# Fitting a minibinder to isopentenyldiphosphate isomerase

How does a small helical protein grip a surface that is both greasy and charged? This site on isopentenyldiphosphate isomerase from Peptococcus mixes exposed isoleucines, prolines and a tryptophan with several glutamates. A binder has to cover the nonpolar patches without leaving buried polar groups unpaired.

Target sequence: MELWELLDAAGSPTGELHRRGDALPQGRYHAIIGVWTLHRQLKRVLITRRAPEKIICPNRWENTGGSVIAGETAPQAAARELREETGLHSTPGDLIQVATIQNGQVFANCFINYTAQPPDSIVLQAEETVDYRWVSLAEIDAIIAAGHFAEPEIIQYRTCRPFLAQALQDL

Starting binder, 73 residues: SEKKKKILEILREAIDLAKAGGLASKKFFDLVDEILDAAKKKDVKKMIEKLNQLLSYARKNGVNVDVIFGRQR

Folding the sequences together gives this model.
Amino acid sequence: MELWELLDAAGSPTGELHRRGDALPQGRYHAIIGVWTLHRQLKRVLITRRAPEKIICPNRWENTGGSVIAGETAPQAAARELREETGLHSTPGDLIQVATIQNGQVFANCFINYTAQPPDSIVLQAEETVDYRWVSLAEIDAIIAAGHFAEPEIIQYRTCRPFLAQALQDL
Amino acid sequence: SEKKKKILEILREAIDLAKAGGLASKKFFDLVDEILDAAKKKDVKKMIEKLNQLLSYARKNGVNVDVIFGRQR
């Protein structure tokens, strides 16, 4: 059973634990994370494709993400999701938060991750993810235009894109 | 089936969020009806297709469905 620590409207912890799957109380918020991994040598961004068996956004491309669970910080959740979804190793302190997006009762914490691990070292989460690619921002733009990117991640991408562009230029 | 039950659970949550957000459009309820019709026909693929269309429509109309998207990552 996964538990979330609920936030108030300012994004501050309330100390209130919430069972995943239950409706969020009015005036309470849930934290999620999204991670954009940049490869230092390729100068490209990691995207993964959701399995066709997924209920939400089947077959669509996305970044790494998930919920912040009770007892962890947003950077810890991001590092955990990177390990689980991609096999990439990251230290929470090395993740660079570039945005927080509030949409309704959700706070999305958006991070950049840098990796020098071999580009073919990605280990996909069985039954969840069926593919990965290292892509340019122009390629992400084209995937979005073709309708193949997961819709909730499009707004996150657009918010993060200036930061991604600068980070890629600085490599 | 387990997947059918999960889809209907998500649909119920989406309806509750739409009510809270004040969405009462014909388009929204037509999509609900299509999902329920697909369920009667045991067409899980159609249920998924229409559920994703419903969530996208609700989001574009100001309904806070991102908690659903976040839970299903």
């Amino acid at each position: 059973m996964e538990l979330w620590e609920l936030l108030d409207a300012a994004g501050s912890p309330t100390g209130e634990l919430h069972r995943r799957g239950d409706a969020l109380p009015q005036g309470r918020y849930h934290a999620i994370i999204g991670v954009w991994t940049l490869h230092r040598q390729l100068k490209r961004v990691l995207i993964t494709r959701r399995a066709p068996e997924k209920i939400i956004c089947p077959n669509r491309w996305e970044n790494t993400g998930g919920s912040v669970i009770a007892g962890e910080t947003a950077p810890q959740a991001a590092a955990r999701e990177l390990r689980e979804e991609t096999g990439l190793h990251s230290t929470p302190g090395d993740l660079i938060q570039v945005a927080t997006i509030q949409n309704g009762q959700v706070f999305a914490n958006c991070f950049i991750n840098y990796t020098a691990q071999p580009p073919d070292s990605i280990v996909l989460q069985a039954e969840e993810t069926v593919d990965y690619r290292w892509v340019s921002l122009a390629e992400i733009d084209a995937i979005i235009a073709a309708g193949h990117f997961a819709e909730p991640e499009i707004i996150q991408y657009r918010t993060c894109r200036p930061f991604l562009a600068q980070a890629l230029q600085d490599l | 089936s387990e997947k059918k039950k999960k889809i209907l659970e998500i649909l119920r949550e989406a309806i509750d969020l739409a009510k809270a957000g004040g969405l009462a459009s014909k388009k929204f309820f037509d999509l609900v009806d299509e999902i329920l019709d697909a369920a009667k026909k045991k067409d899980v693929k159609k249920m998924i297709e229409k559920l994703n269309q419903l969530l996208s429509y609700a989001r574009k109309n100001g309904v806070n469905v991102d908690v659903i998207f976040g839970r299903q990552r």

All structures and effects here are computed predictions, so real binding may differ. Each mutant adds one substitution to the best design so far and is compared with it.

## L17Y

Is L17Y expected to gain, keep or lose binding? Likely to keep it. The binder's L17, in helix 1, has no steady contact with the target, and tyrosine only grazes target Q105. Leucine stays.

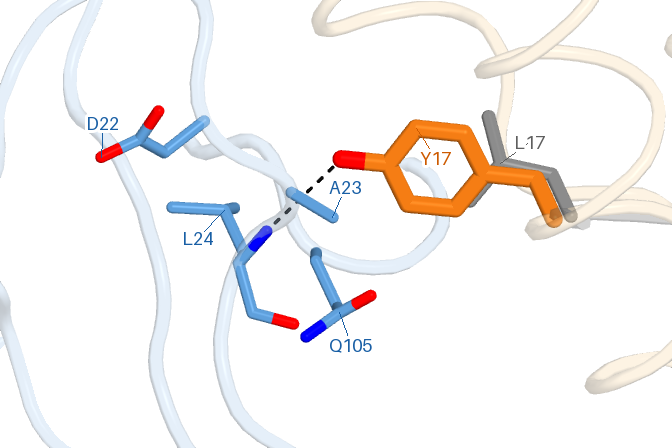
Binder substitution L17Y near target D22, A23, L24 and Q105, with the old side chain gray, the new one orange and the target's residues blue. The close-ups each come from a single predicted structure, whose polar contacts are dashed; a bond that most other predictions lack is treated as absent in the text.

## R59K

How does predicted binding shift with R59K, if at all? It shifts downward. Arginine in binder helix 3 rests against target P152, while the lysine mutant cannot be placed reliably. The charge is unchanged, so arginine's reach or flat guanidinium group may be what matters. R59 stays.

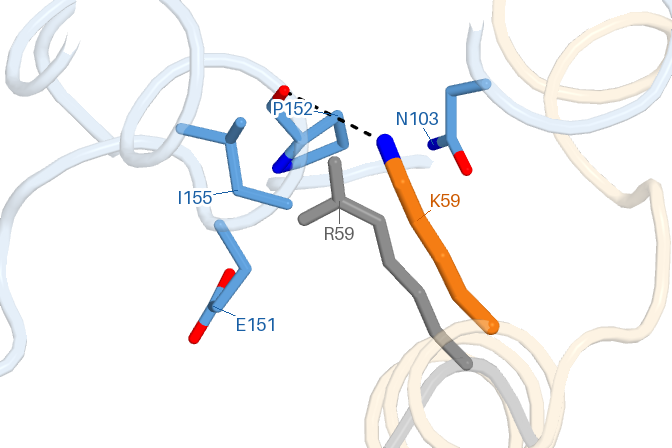
R59K with target N103, E151, P152 and I155.

## F69Y

What is the predicted impact of F69Y on binding? Positive, and this becomes the best design so far. Both rings, in binder helix 4, lie against target I56 and P152, while binder V67 loses touch with target L24. The added hydroxyl shows no hydrogen bond in this mutant, so the contacts leave the gain unexplained.

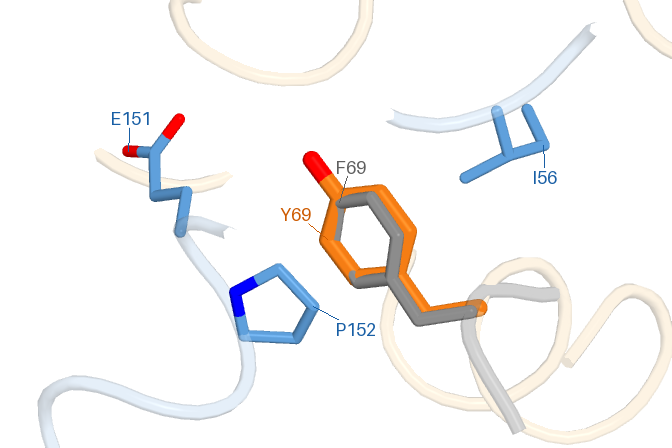
F69Y with target I56, E151 and P152.

## E9K

Is the E9K mutant predicted to bind worse than the best design so far? No, about equally well. Glutamate in binder helix 1 has no lasting target partner, and lysine just brushes target G21, while binder V67 returns to target L24. Charge seems to matter little this far out, and E9 remains.

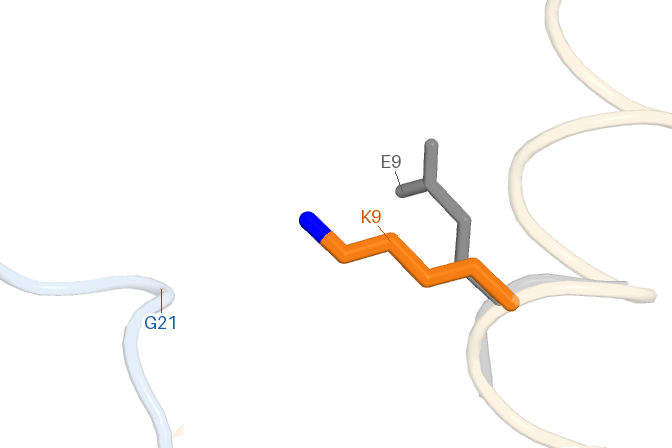
E9K with target G21.

## R73S

R73S: keep or toss, on predicted binding? Either, as it hardly changes, so arginine stays. The binder's last residue forms salt bridges with target E62 and E153, hydrogen bonds to R20 and N63, and lies against G65. Serine trades all that for a hydrogen bond from its backbone to target K54, and binder V67 regains target L24. The contacts do not explain why the loss costs so little.

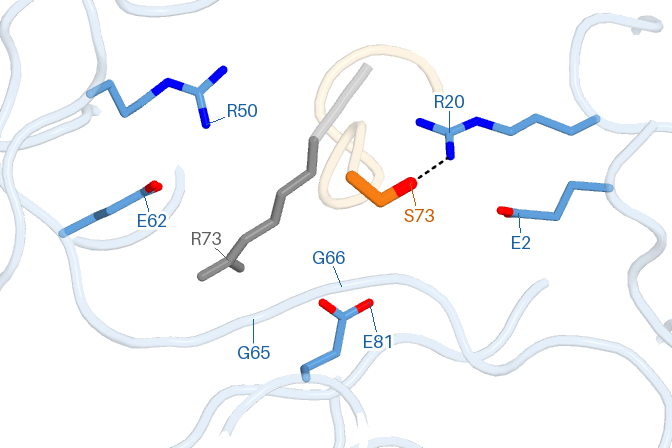
R73S with target E2, R20, R50, E62, G65, G66 and E81.

## I7V

What should we expect for binding with I7V? Most likely it holds steady. Either side chain in binder helix 1 leans on target I55, so the shorter valine apparently covers enough of it. I7 is retained.

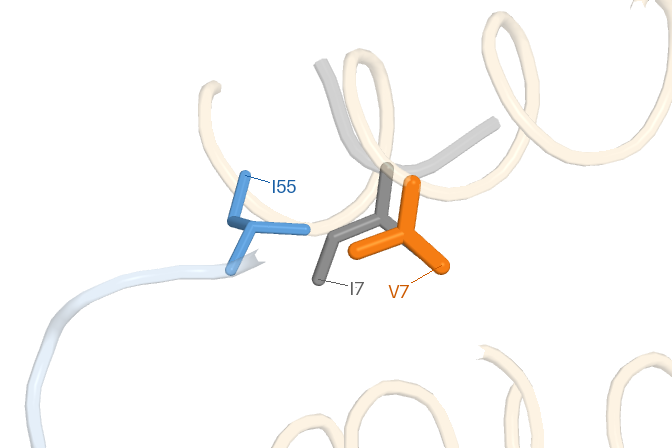
I7V with target I55.

## D66S

Does D66S move predicted binding either way? It moves sharply downward. Aspartate in binder helix 4 nestles against target N103 and hydrogen bonds to it; with serine, no dependable binding position emerges. Serine is shorter and uncharged, and probably cannot replace that anchor. D66 stays.

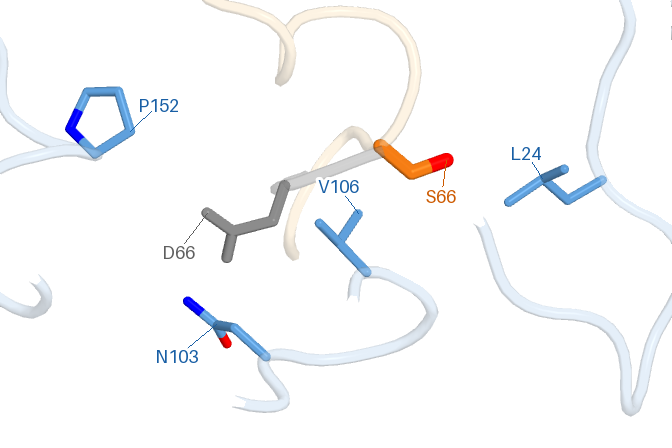
D66S, laid onto the earlier design's pose, with target L24, N103, V106 and P152.

## R71I

How would we describe the effect of R71I on binding? Positive, most likely, and it joins Y69 in the best design so far. Arginine in binder helix 4 touches target W4 and G21 and hydrogen bonds to the backbone of D22. Isoleucine keeps only the W4 contact and the hydrogen bond from its own backbone to target R20. A compact nonpolar group plausibly suits the tryptophan better than a long, flexible cation.

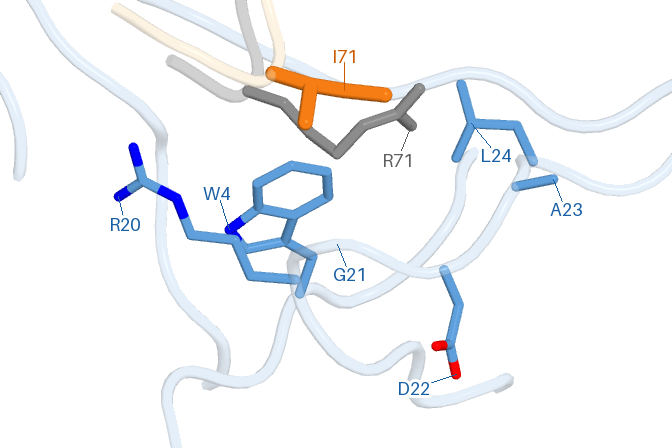
R71I with target W4, R20, G21, D22, A23 and L24.

## L55K

Is L55K worse for predicted binding? Yes, far worse. The binder's L55, in helix 3, only skims target I56, yet the lysine mutant has no convincing docked arrangement. So slight a contact cannot explain this, though leucine may support the binder's own core. It stays.

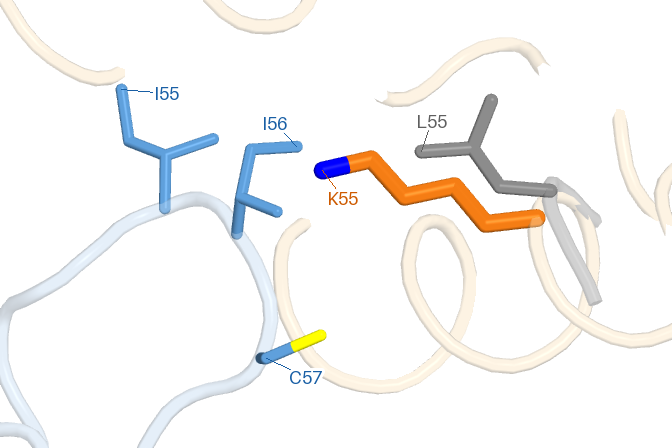
L55K, laid onto the earlier design's pose, with target I55, I56 and C57.

## R73Q

Keep or toss R73Q? Toss, since predicted binding worsens. Like serine, glutamine gives up the terminal arginine's salt bridges to target E62 and E153 for a backbone hydrogen bond to target K54. Binder N64 also gains hydrogen bonds to target Q105. Serine was tolerated, albeit before R71I, so lost charge alone is an incomplete explanation.

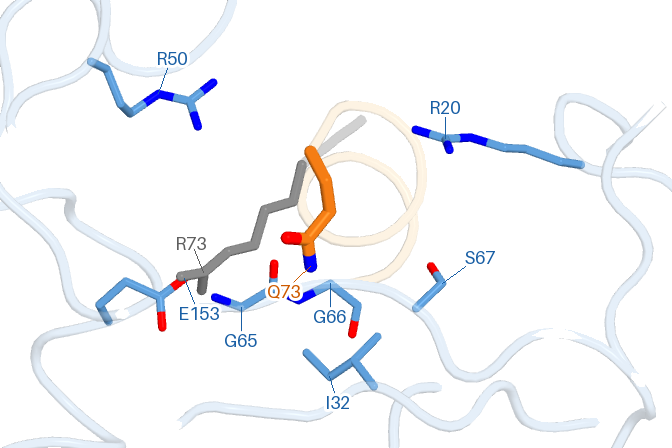
R73Q with target R20, I32, R50, G65, G66, S67 and E153.

## G70Y

Is G70Y likely to gain, keep or lose binding? Likely to gain a great deal, making it the best design so far. Glycine in binder helix 4 scarcely reaches target H30, I32 and S67. Tyrosine settles against target I32, V106, P152 and E153, and hydrogen bonds to E153 and the P152 backbone. It appears to fill a vacant space, with a ring for the greasy walls and a hydroxyl for the polar groups.

Elsewhere, binder I10, E13 and R59 pick up target I56, A23 and E151, respectively. Binder I71 loses its hydrogen bond to target R20, and binder R73 sheds some contact with target N63 and E153.

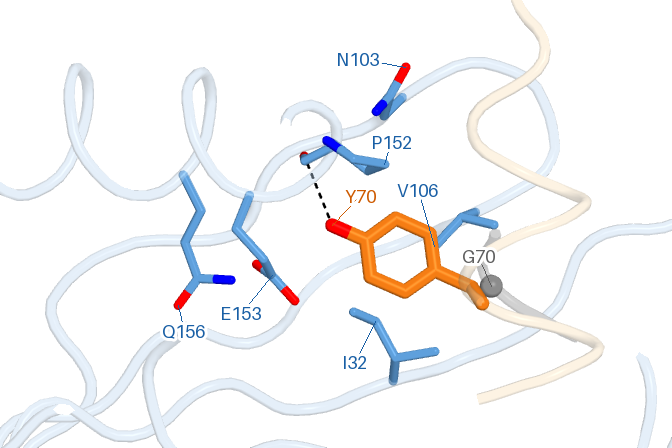
G70Y with target I32, N103, V106, P152, E153 and Q156.

## I71Q

Which way does I71Q shift predicted binding, if either? Downward. The binder's isoleucine now covers target W4, G21 and L24. Glutamine keeps only W4 of these, adding hydrogen bonds to target R20 and D22, while binder Y70 loses its packing against target P152 and E153. As with arginine, polar contacts here seem worth less than nonpolar cover. I71 stays.

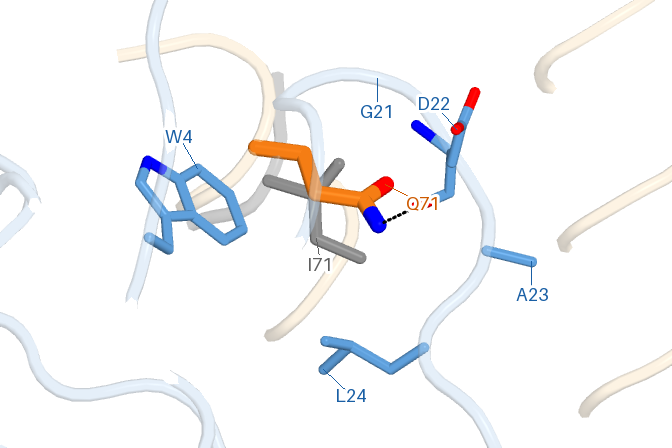
I71Q with target W4, G21, D22, A23 and L24.

## R59H

What impact is R59H expected to have on binding? A strongly negative one. By now the binder's arginine lies along target E151 and P152 and forms a salt bridge with E151. Histidine still touches and hydrogen bonds to E151, but loses the salt bridge and P152, and binder I10, E13 and N64 also lose contacts. Together with the lysine mutant, this suggests that both arginine's shape and its charge count. R59 remains.

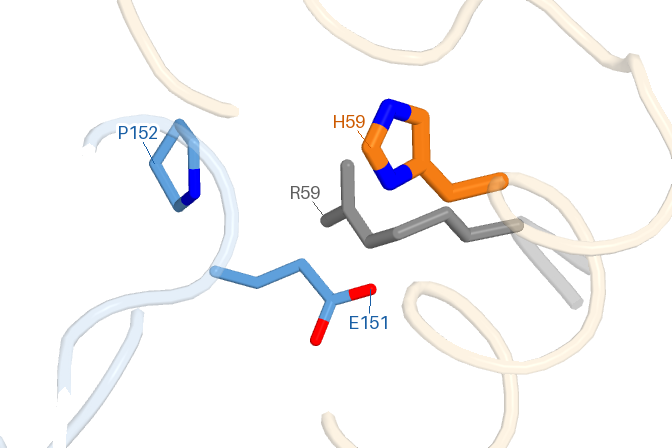
R59H with target E151 and P152.

## N64H

Does the N64H mutant bind worse in the model? No, it is roughly equivalent. This binder loop residue swaps a hydrogen bond to target N103 for contact with G104. Binder Y69 gains target R50 as binder Y70 loses packing on target P152, and the changes may offset each other. N64 stays.

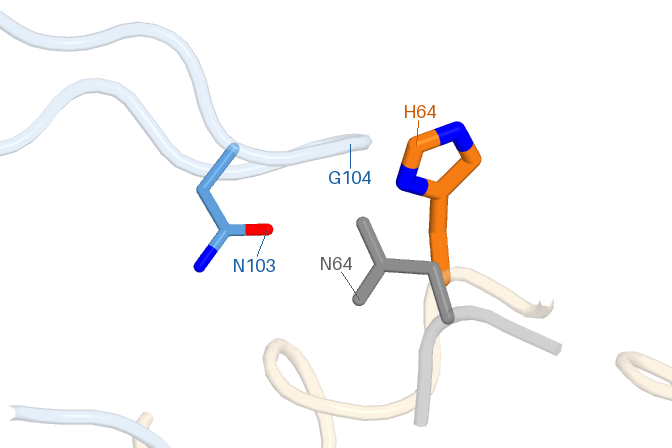
N64H with target N103 and G104.

## I48V

And I48V, keep or toss? Either; predicted binding is about the same. Both residues in binder helix 3 sit against target I55 and P58, so the extra methyl group seems dispensable. I48 is retained.

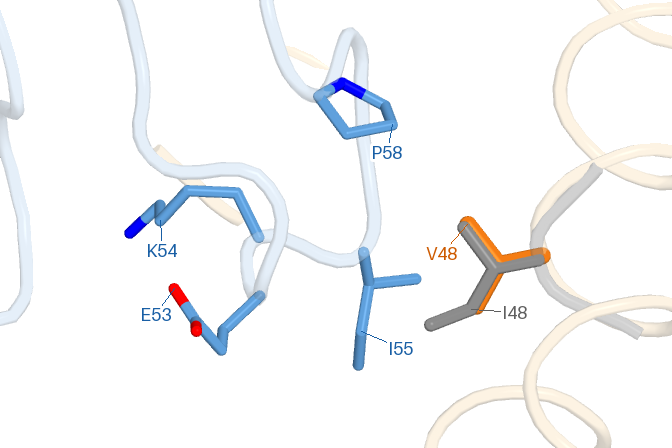
I48V with target E53, K54, I55 and P58.

## What this target wants

The best design overall is F69Y/G70Y/R71I, with a confidently modelled interface and far better predicted binding than the start.

Final sequence: SEKKKKILEILREAIDLAKAGGLASKKFFDLVDEILDAAKKKDVKKMIEKLNQLLSYARKNGVNVDVIYYIQR

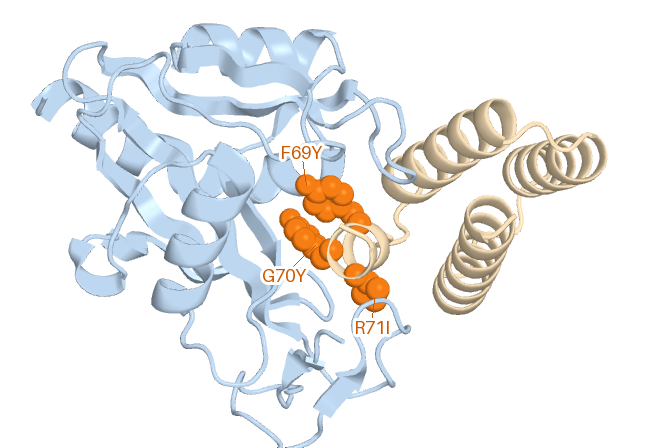
The final complex, with the target pale blue, the binder pale orange and the substituted side chains as orange spheres.

The predictions favor tyrosines at binder positions 69 and 70, packed around target P152 and hydrogen bonded to E153, with Y69 also reaching target E62 in the final model. Next door, position 71 prefers nonpolar isoleucine against target W4 and L24. The apparent polar anchors are binder R59 at target E151 and binder D66 at target N103. Binder R73 pairs with target E62 and E153, though the evidence that it is needed is mixed.

Around target I55, isoleucine or valine serves at binder positions 7 and 48. Binder N52 hydrogen bonds to the backbone there and S56 to target E151, but neither is tested. Binder positions 9, 17 and 64 tolerate the substitutions tried.

The predictions argue against lysine or histidine at binder position 59, serine at 66, lysine at 55, glutamine at 71 or 73, and leaving position 70 without a side chain.